Side-chain swaps in a minibinder for an Escherichia hydrolase

The target is an alpha/beta fold hydrolase from Escherichia, possibly one domain of it: MPTIESLYYTDSGPHNGGSGFPVIVMIPDLLTNVEIFKNQKTFLSRKYRVIVLDYQNGVFFSKENNGDILKDVAKNIIQLMDLLGIKKFIVCGIRMGGLIGLNTGFEYQDRVCGMIVMGGWSEVTNHINNQRYMLLKDEHKSHRERNDIISNILQDVTGGNRKEFRYWKKIWHSYNASALNSILLTISEPLNIEITLDKIYQPVLFMHGNDDKEVPVQSAYELEKKIKHSRFIVIPGGGHIFTITHSQTTNNVIQFWLRDYFC

The starting design is an 88-residue helical minibinder: MFSKEDKKLLKELFSLVYYGKKGEEAFKKNMKIYEKLKEKYGDDVEEIFGFAYKYGKKMVKLFKENDEEFSKELKKSFKEYKKEKKKK

A model of the two together, with the target as the first chain:
């Protein structure tokens, strides 16, 4: 499992001086980067310390016997917080980052005081997306075939937004094939989550775009209903990348929730 | 600006934002309100929801106490919200 030296991050630094202000740790989805949260970081860092994890070189990658990536990543996050002197924090994750955040909150309930889950997923939706993503690791595919697969997925992911399509396509083409294969193997098997979702007692916010073509909004609700103290908020018209395309509404929801629980 | 029917839907949305912690009913109400407002306002529904998420707590307190003051403040605050979006 990657050490703290292999876990890259950005840190907005301390703001508003008080021990009563939460630190927010943001966990991007697999196959994304810090830019998925760029608008949230800019907005929230005016009041809160915001740390965005950076998955450069696939530091989440499983090694041998590594069927418990959720626990390993949670441990790495806690080690980073200890290094930074941060005792209490909120985790905010999108898709896989959301599941990582939930598990970190379950494993470390004395450290994680709340969780935000964006674009939650169901086993069925994850299985379908895994099949398309697994085609990307097939070394028998030509460069043209691989490019077509990436374009097909990203058209759905970006909802036809041309600027975001060009950006994320460039990012996906920049991944090392070995790193991509490791990520895809990690998500291709059913995750064995040992956590009992009904034993999460921190407040949890679920956010989901109702136009998400990759992860139907119902999948997020199916996860939310298993958590005792949760709130579910729809981002109207939002797609798979609503943090970028609907950033003002997204930011308003986050700020409202933070003030309701931590102000 | 907002019709009487729209104000009723907005009160429901503000209440959902203010009181709604979880549940199937909250999710279904959110989707129902969205569909109704989307039908009338098209893509502008996104601005209305953004407004509700920012001002909902204030609006709930107002309409519980004084409906006339709620209507006045609704118009004022929504106008200010729209100005904030255009200031880019």
């Amino acid at each position: 499992m990657p050490t703290i030296e292999s876990l890259y991050y950005t840190d907005s630094g301390p703001h508003n001086g008080g021990s009563g202000f939460p630190v927010i740790v943001m966990i991007p989805d697999l196959l994304t980067n810090v830019e998925i949260f760029k608008n949230q970081k800019t907005f929230l860092s005016r009041k809160y310390r915001v740390i965005v994890l950076d998955y450069q070189n696939g530091v989440f990658f499983s090694k041998e016997n590594n069927g418990d990536i959720l626990k390993d990543v949670a441990k790495n996050i806690i080690q980073l917080m200890d290094l930074l002197g941060i005792k209490k924090f909120i985790v905010c994750g999108i898709r896989m980052g959301g599941l990582i955040g939930l598990n970190t909150g379950f494993e470390y309930q004395d450290r994680v005081c709340g969780m935000i889950v964006m674009g939650g997923w169901s086993e069925v939706t994850n299985h379908i997306n895994n099949q398309r993503y697994m085609l990307l690791k097939d070394e028998h595919k030509s460069h043209r075939e691989r490019n077509d697969i990436i374009s097909n997925i990203l058209q759905d992911v970006t909802g036809g937004n041309r600027k975001e399509f060009r950006y994320w396509k460039k990012i996906w083409h920049s991944y090392n094939a070995s790193a991509l294969n490791s990520i895809l193997l990690t998500i291709s098997e059913p995750l064995n989550i040992e956590i009992t979702l009904d034993k999460i007692y921190q407040p949890v916010l679920f956010m989901h775009g109702n136009d998400d073509k990759e992860v139907p909004v119902q999948s997020a609700y199916e996860l939310e209903k298993k958590i005792k103290h949760s709130r579910f908020i729809v981002i109207p018209g939002g797609g798979h990348i609503f943090t970028i395309t609907h950033s003002q509404t997204t930011n308003n929801v986050i700020q409202f929730w933070l003030r309701d629980y931590f102000c | 600006m907002f019709s009487k029917e729209d104000k009723k839907l907005l009160k429901e949305l503000f209440s959902l934002v203010y009181y709604g912690k979880k549940g199937e009913e909250a999710f279904k109400k959110n989707m129902k309100i969205y569909e109704k407002l989307k039908e009338k306002y098209g893509d502008d529904v996104e601005e209305i929801f953004g407004f509700a998420y920012k001002y909902g707590k204030k609006m709930v307190k107002l309409f519980k106490e004084n409906d006339e003051e709620f209507s006045k403040e609704l118009k004022k605050s929504f106008k200010e919200y729209k100005k904030e979006k255009k200031k880019k």

Residues numbered below 100 here are the binder's, and those above 200 are the target's. Helix 2 lays Phe27 against Val217, Tyr221, Phe232 and Val234. From helix 3, Tyr53 rests on Ile233, Thr249 and Val253 and hydrogen bonds to the Val234 backbone, while Lys57 pairs with Asp260. Helices 1 and 4 and a loop add further contacts.

All structures and binding effects are computed estimates, untested by experiment. Each design is compared with the template, the best design up to that point.

What happens on swapping Asn30 to Met, Gly56 to Ile and Lys58 to Glu? Prediction: this design far outperforms the start in silico and becomes the template. Met30 in helix 2 keeps the Val234 contact with a greasier side chain. In helix 3, Ile56 reaches Phe256, which glycine did not, and position 58 makes no lasting contact either way. Glu46 also gains Gly237. Better hydrophobic coverage is a plausible cause, but the swaps cannot be credited separately.

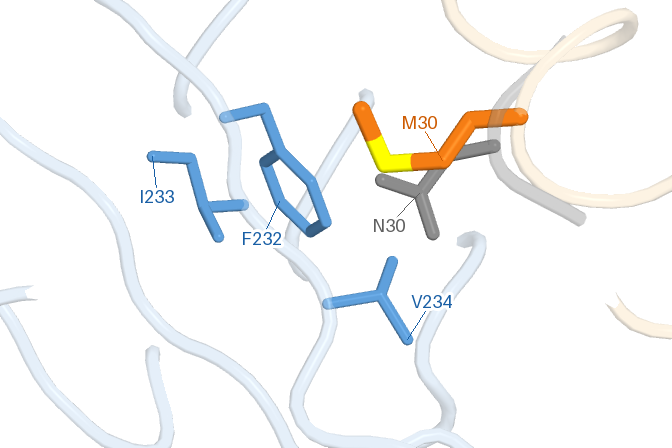
Asn30 to Met beside Phe232, Ile233 and Val234, with the old side chain gray, the new one orange and target residues blue. These views use one predicted model apiece and draw its polar contacts as dashes; the text counts only contacts that most of the models share.

How does Glu46 to Asp, in helix 3, fare? Prediction: it is expected to hurt. Glutamate lies against Pro236 and Gly237 and hydrogen bonds to His246. Aspartate keeps the charge and that bond but loses the other contacts, probably because it is shorter.

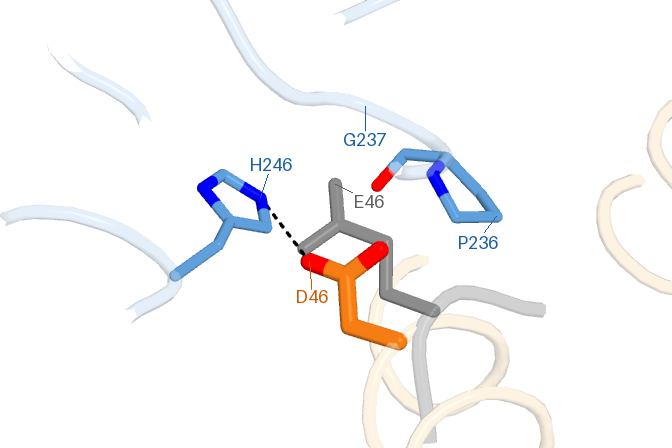
Glu46 to Asp near Pro236, Gly237 and His246.

What about Tyr18 to Leu, Glu46 to Arg and Ile56 to Val together? Prediction: the design badly underperforms in silico, with no reliable placement on the target. Tyr18 in helix 1 only grazed Arg231 and Phe256. Arginine reverses the charge beside His246, and valine shortens the side chain facing Phe256. Any of these could contribute.

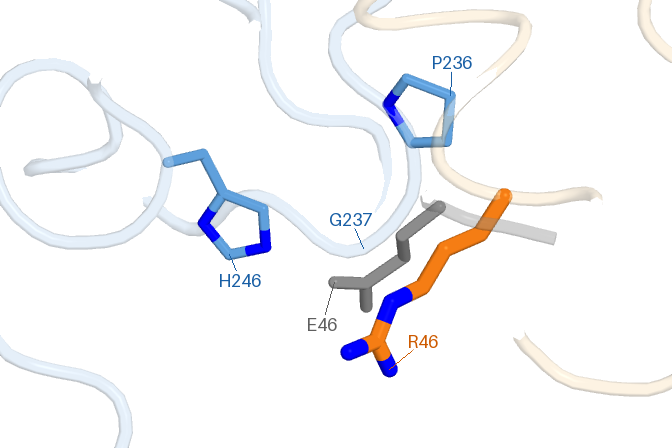
Glu46 to Arg, overlaid on the template's pose, with Pro236, Gly237 and His246.

What does Glu46 to Lys do? Prediction: it underperforms in silico. Lysine touches His246 and bonds to the Thr245 backbone, but gives up Pro236, Gly237 and the His246 hydrogen bond. Lys22 also loses its bond to the Glu224 backbone. Length alone apparently cannot replace glutamate.

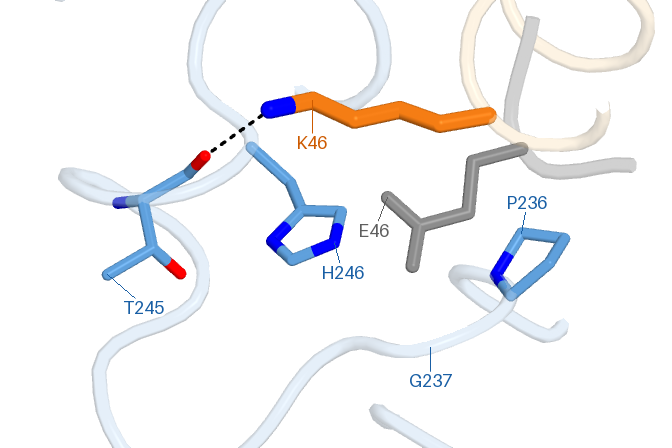
Glu46 to Lys among Pro236, Gly237, Thr245 and His246.

What follows from Tyr81 to Glu, in helix 4? Prediction: the swap is expected to hurt greatly. The template's tyrosine leans on Gln248, whereas the variant has no dependable docked position. Trading a broad ring for a charge may remove useful packing.

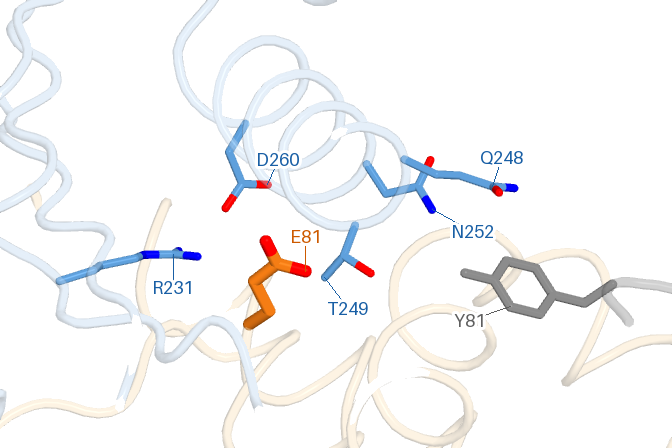
Tyr81 to Glu, overlaid on the template's pose, near Gln248, Thr249 and Asn252.

How does the loop respond to Lys22 to Leu? Prediction: this design underperforms by a wide margin in silico. Lysine forms a salt bridge with Glu224 and hydrogen bonds to Ser230 and the backbones of Glu224 and Ile227. Leucine's side chain can do none of this and finds no lasting partner. Lys21 takes over the salt bridge and the Ile227 bond, and Tyr18 bonds to Arg231, apparently without making up the loss.

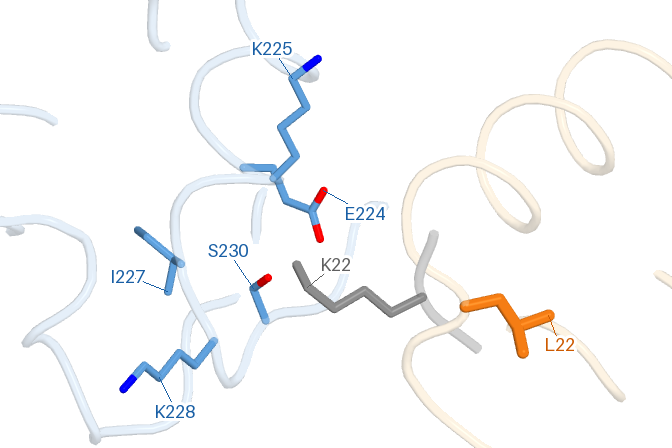
Lys22 to Leu beside Glu224, Ile227 and Ser230.

And Glu46 to Thr? Prediction: it is expected to hurt severely, and the binder cannot be placed with confidence. Short, branched and neutral, threonine probably cannot span Pro236, Gly237 and His246 as glutamate does.

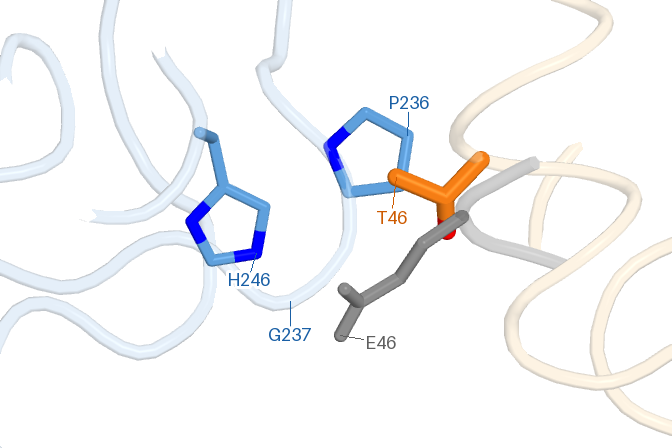
Glu46 to Thr with Pro236, Gly237 and His246.

What of Glu46 to His? Prediction: in silico it greatly underperforms, leaving the binding geometry uncertain. Histidine can hydrogen bond, but its rigid ring may be a poor substitute for a flexible acid beside His246.

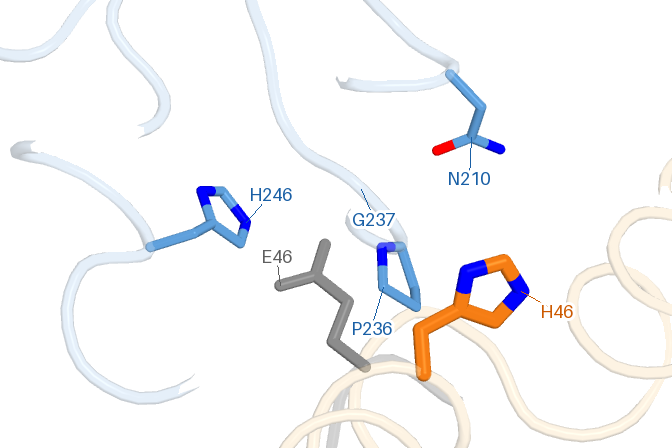
Glu46 to His near Asn210, Pro236, Gly237 and His246.

How do Tyr18 to His, Tyr34 to Phe and Glu84 to Arg combine? Prediction: together they are expected to hurt a great deal, and no trustworthy pose emerges. Tyr34 in helix 2 lay against Asn210 and Pro236, and phenylalanine lacks its hydroxyl. Tyr18 was marginal, and Glu84 in helix 4 had no regular partner. The contacts do not identify the cause.

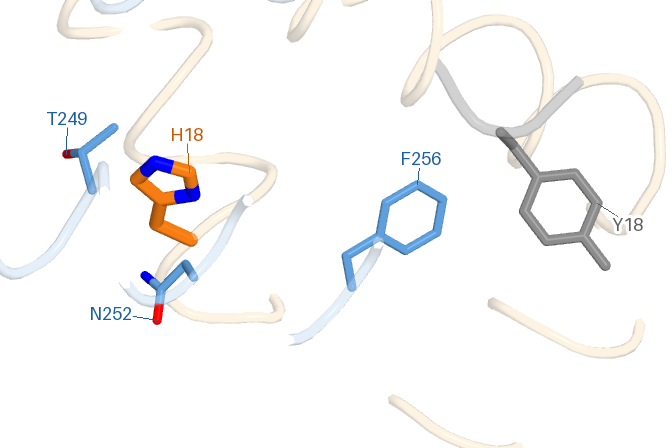
Tyr18 to His, overlaid on the template's pose, with Thr249, Asn252 and Phe256.

What comes of Gly23 to Ser, Glu24 to Phe and Phe27 to Tyr? Prediction: the design falls far short of the template in silico and has no convincing docked pose. All these positions were near Tyr221: Gly23 brushed it, Glu24 touched it and made a backbone hydrogen bond, and Phe27 met it along with Val217 and Phe232. Added bulk or a stiffer loop could be responsible, but this design cannot single out a swap.

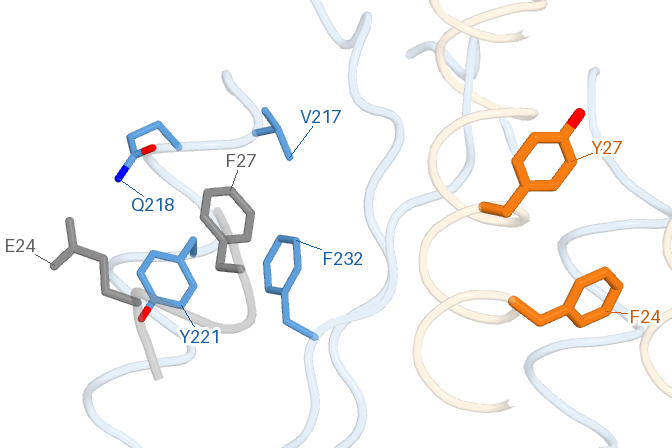
Phe27 to Tyr and Glu24 to Phe, overlaid on the template's pose, with Val217, Gln218, Tyr221 and Phe232.

What is the effect of Phe49 to Leu, in helix 3? Prediction: it is expected to hurt. Both side chains touch Pro236, so the contacts alone do not explain this. Aromatic rings often stack well on proline, which leucine may not match.

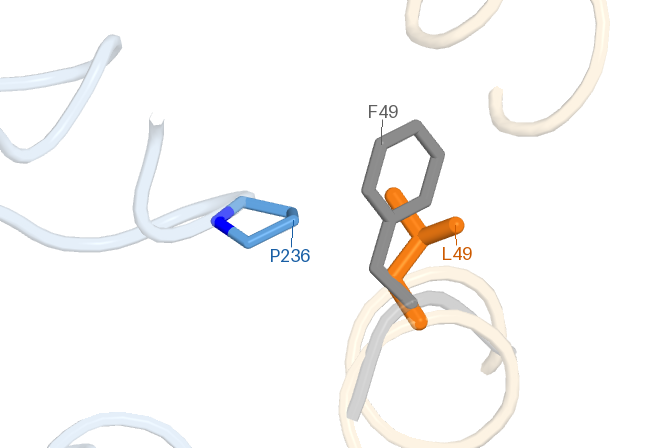
Phe49 to Leu beside Pro236.

How about Lys54 to Gln, also in helix 3? Prediction: the design underperforms in silico. The positive charge is gone, but either residue rests against Asn252, leaving the reason unclear.

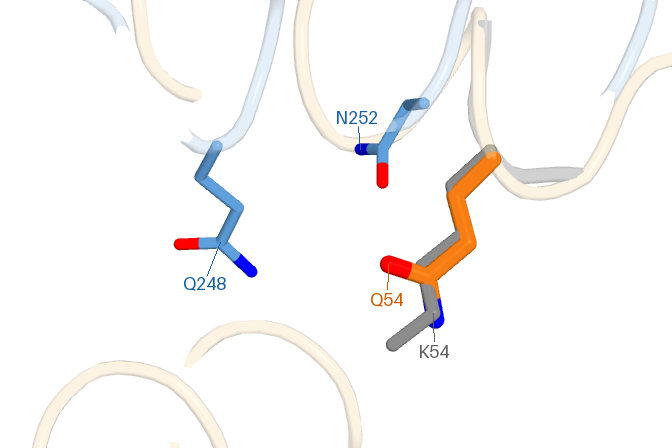
Lys54 to Gln near Gln248 and Asn252.

What does Lys85 to Gln do in helix 4? Prediction: it is expected to help, and this design becomes the template. Lysine only skimmed Gln248, while glutamine settles against it, perhaps because a neutral amide suits that neighbor. Val17 also gains Ile233, though Tyr81 loses Gln248.

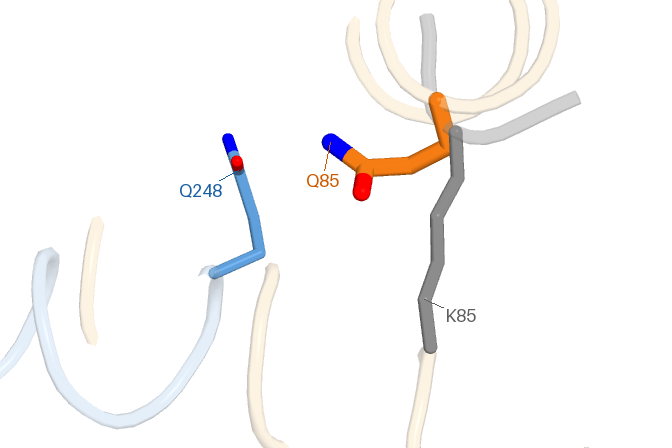
Lys85 to Gln beside Gln248.

What happens with Ile56 to Ser? Prediction: it heavily underperforms in silico. Small, polar serine loses Phe256, and Val17 and Glu46 slip from Ile233 and Pro236, respectively. This suggests that hydrophobic bulk at position 56 steadies the wider interface.

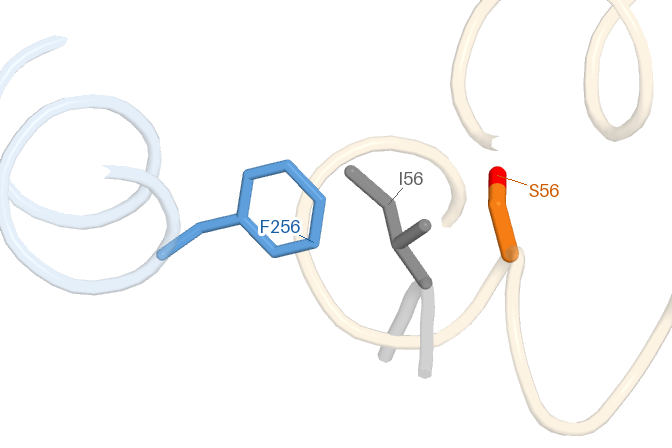
Ile56 to Ser facing Phe256.

How does Lys22 to Asn compare? Prediction: the swap is expected to hurt. Asparagine bonds to Ser230 and the Ile227 backbone but loses lysine's hold on Glu224. Together with the leucine result, this suggests that polarity is useful here, and reach and positive charge add more.

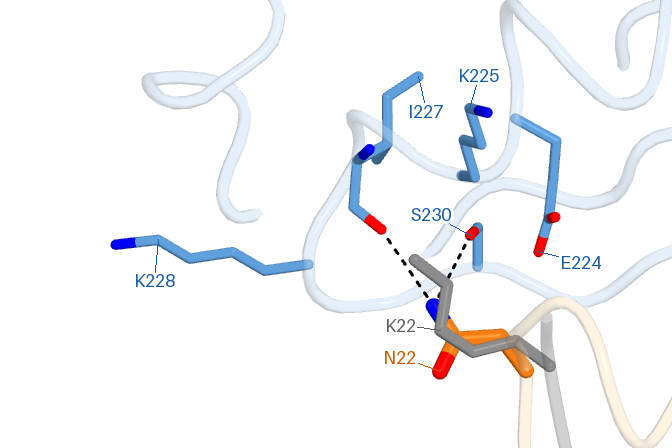
Lys22 to Asn among Glu224, Ile227 and Ser230.

What does Phe27 to Tyr do alone? Prediction: it outperforms the template in silico and is kept. The ring still meets Val217, Tyr221, Phe232 and Val234, and no bond to the new hydroxyl appears. Tyr18 gains a backbone hydrogen bond with Arg231, and Glu58 a salt bridge with Arg259, so the benefit may be indirect. The earlier loss with Tyr27 therefore probably involved Ser23 or Phe24.

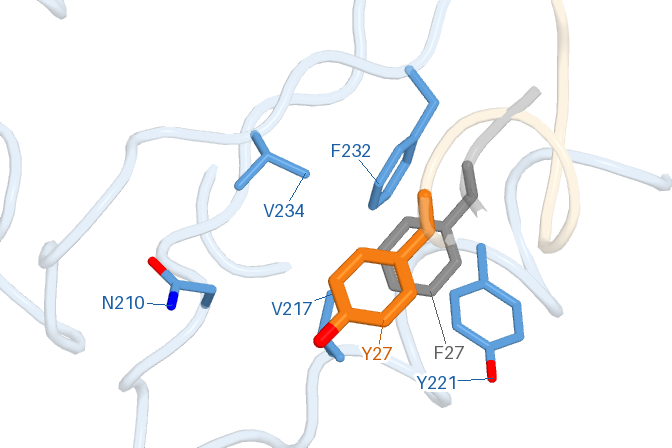
Phe27 to Tyr with Asn210, Val217, Tyr221, Phe232 and Val234.

The best design carries Tyr27, Met30, Ile56, Glu58 and Gln85. It has a confidently modeled interface and far outperforms the start in silico: MFSKEDKKLLKELFSLVYYGKKGEEAYKKMMKIYEKLKEKYGDDVEEIFGFAYKYIKEMVKLFKENDEEFSKELKKSFKEYKKEQKKK

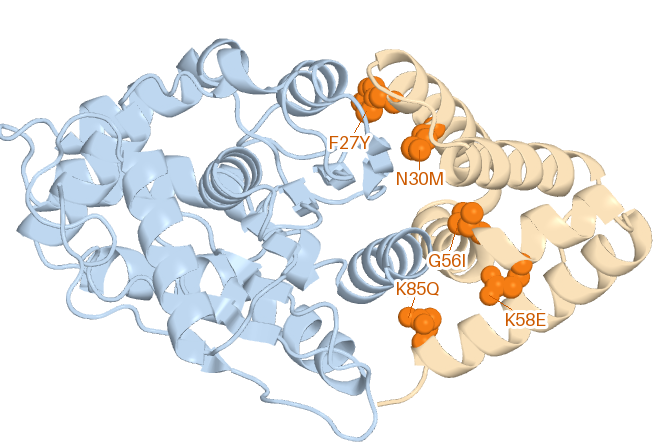
The final complex, with the target pale blue, the binder pale orange and side chains changed from the start as orange spheres.

The predictions favor a binder that covers this target's hydrophobic patches, with an aromatic at 27, preferably tyrosine, against Tyr221 and Phe232, phenylalanine at 49 on Pro236, and isoleucine at 56 on Phe256. Met30 and Tyr53 cover Ile233 and Val234, though neither was tested alone. Among polar contacts, the models prefer Lys22 at Glu224, Glu46 at His246, Lys54 at Asn252 and Gln85 at Gln248, with Tyr81 retained near Asn252. They disfavor every replacement tried for Glu46, a neutral residue at 22, a small polar one at 56 and an acid at 81.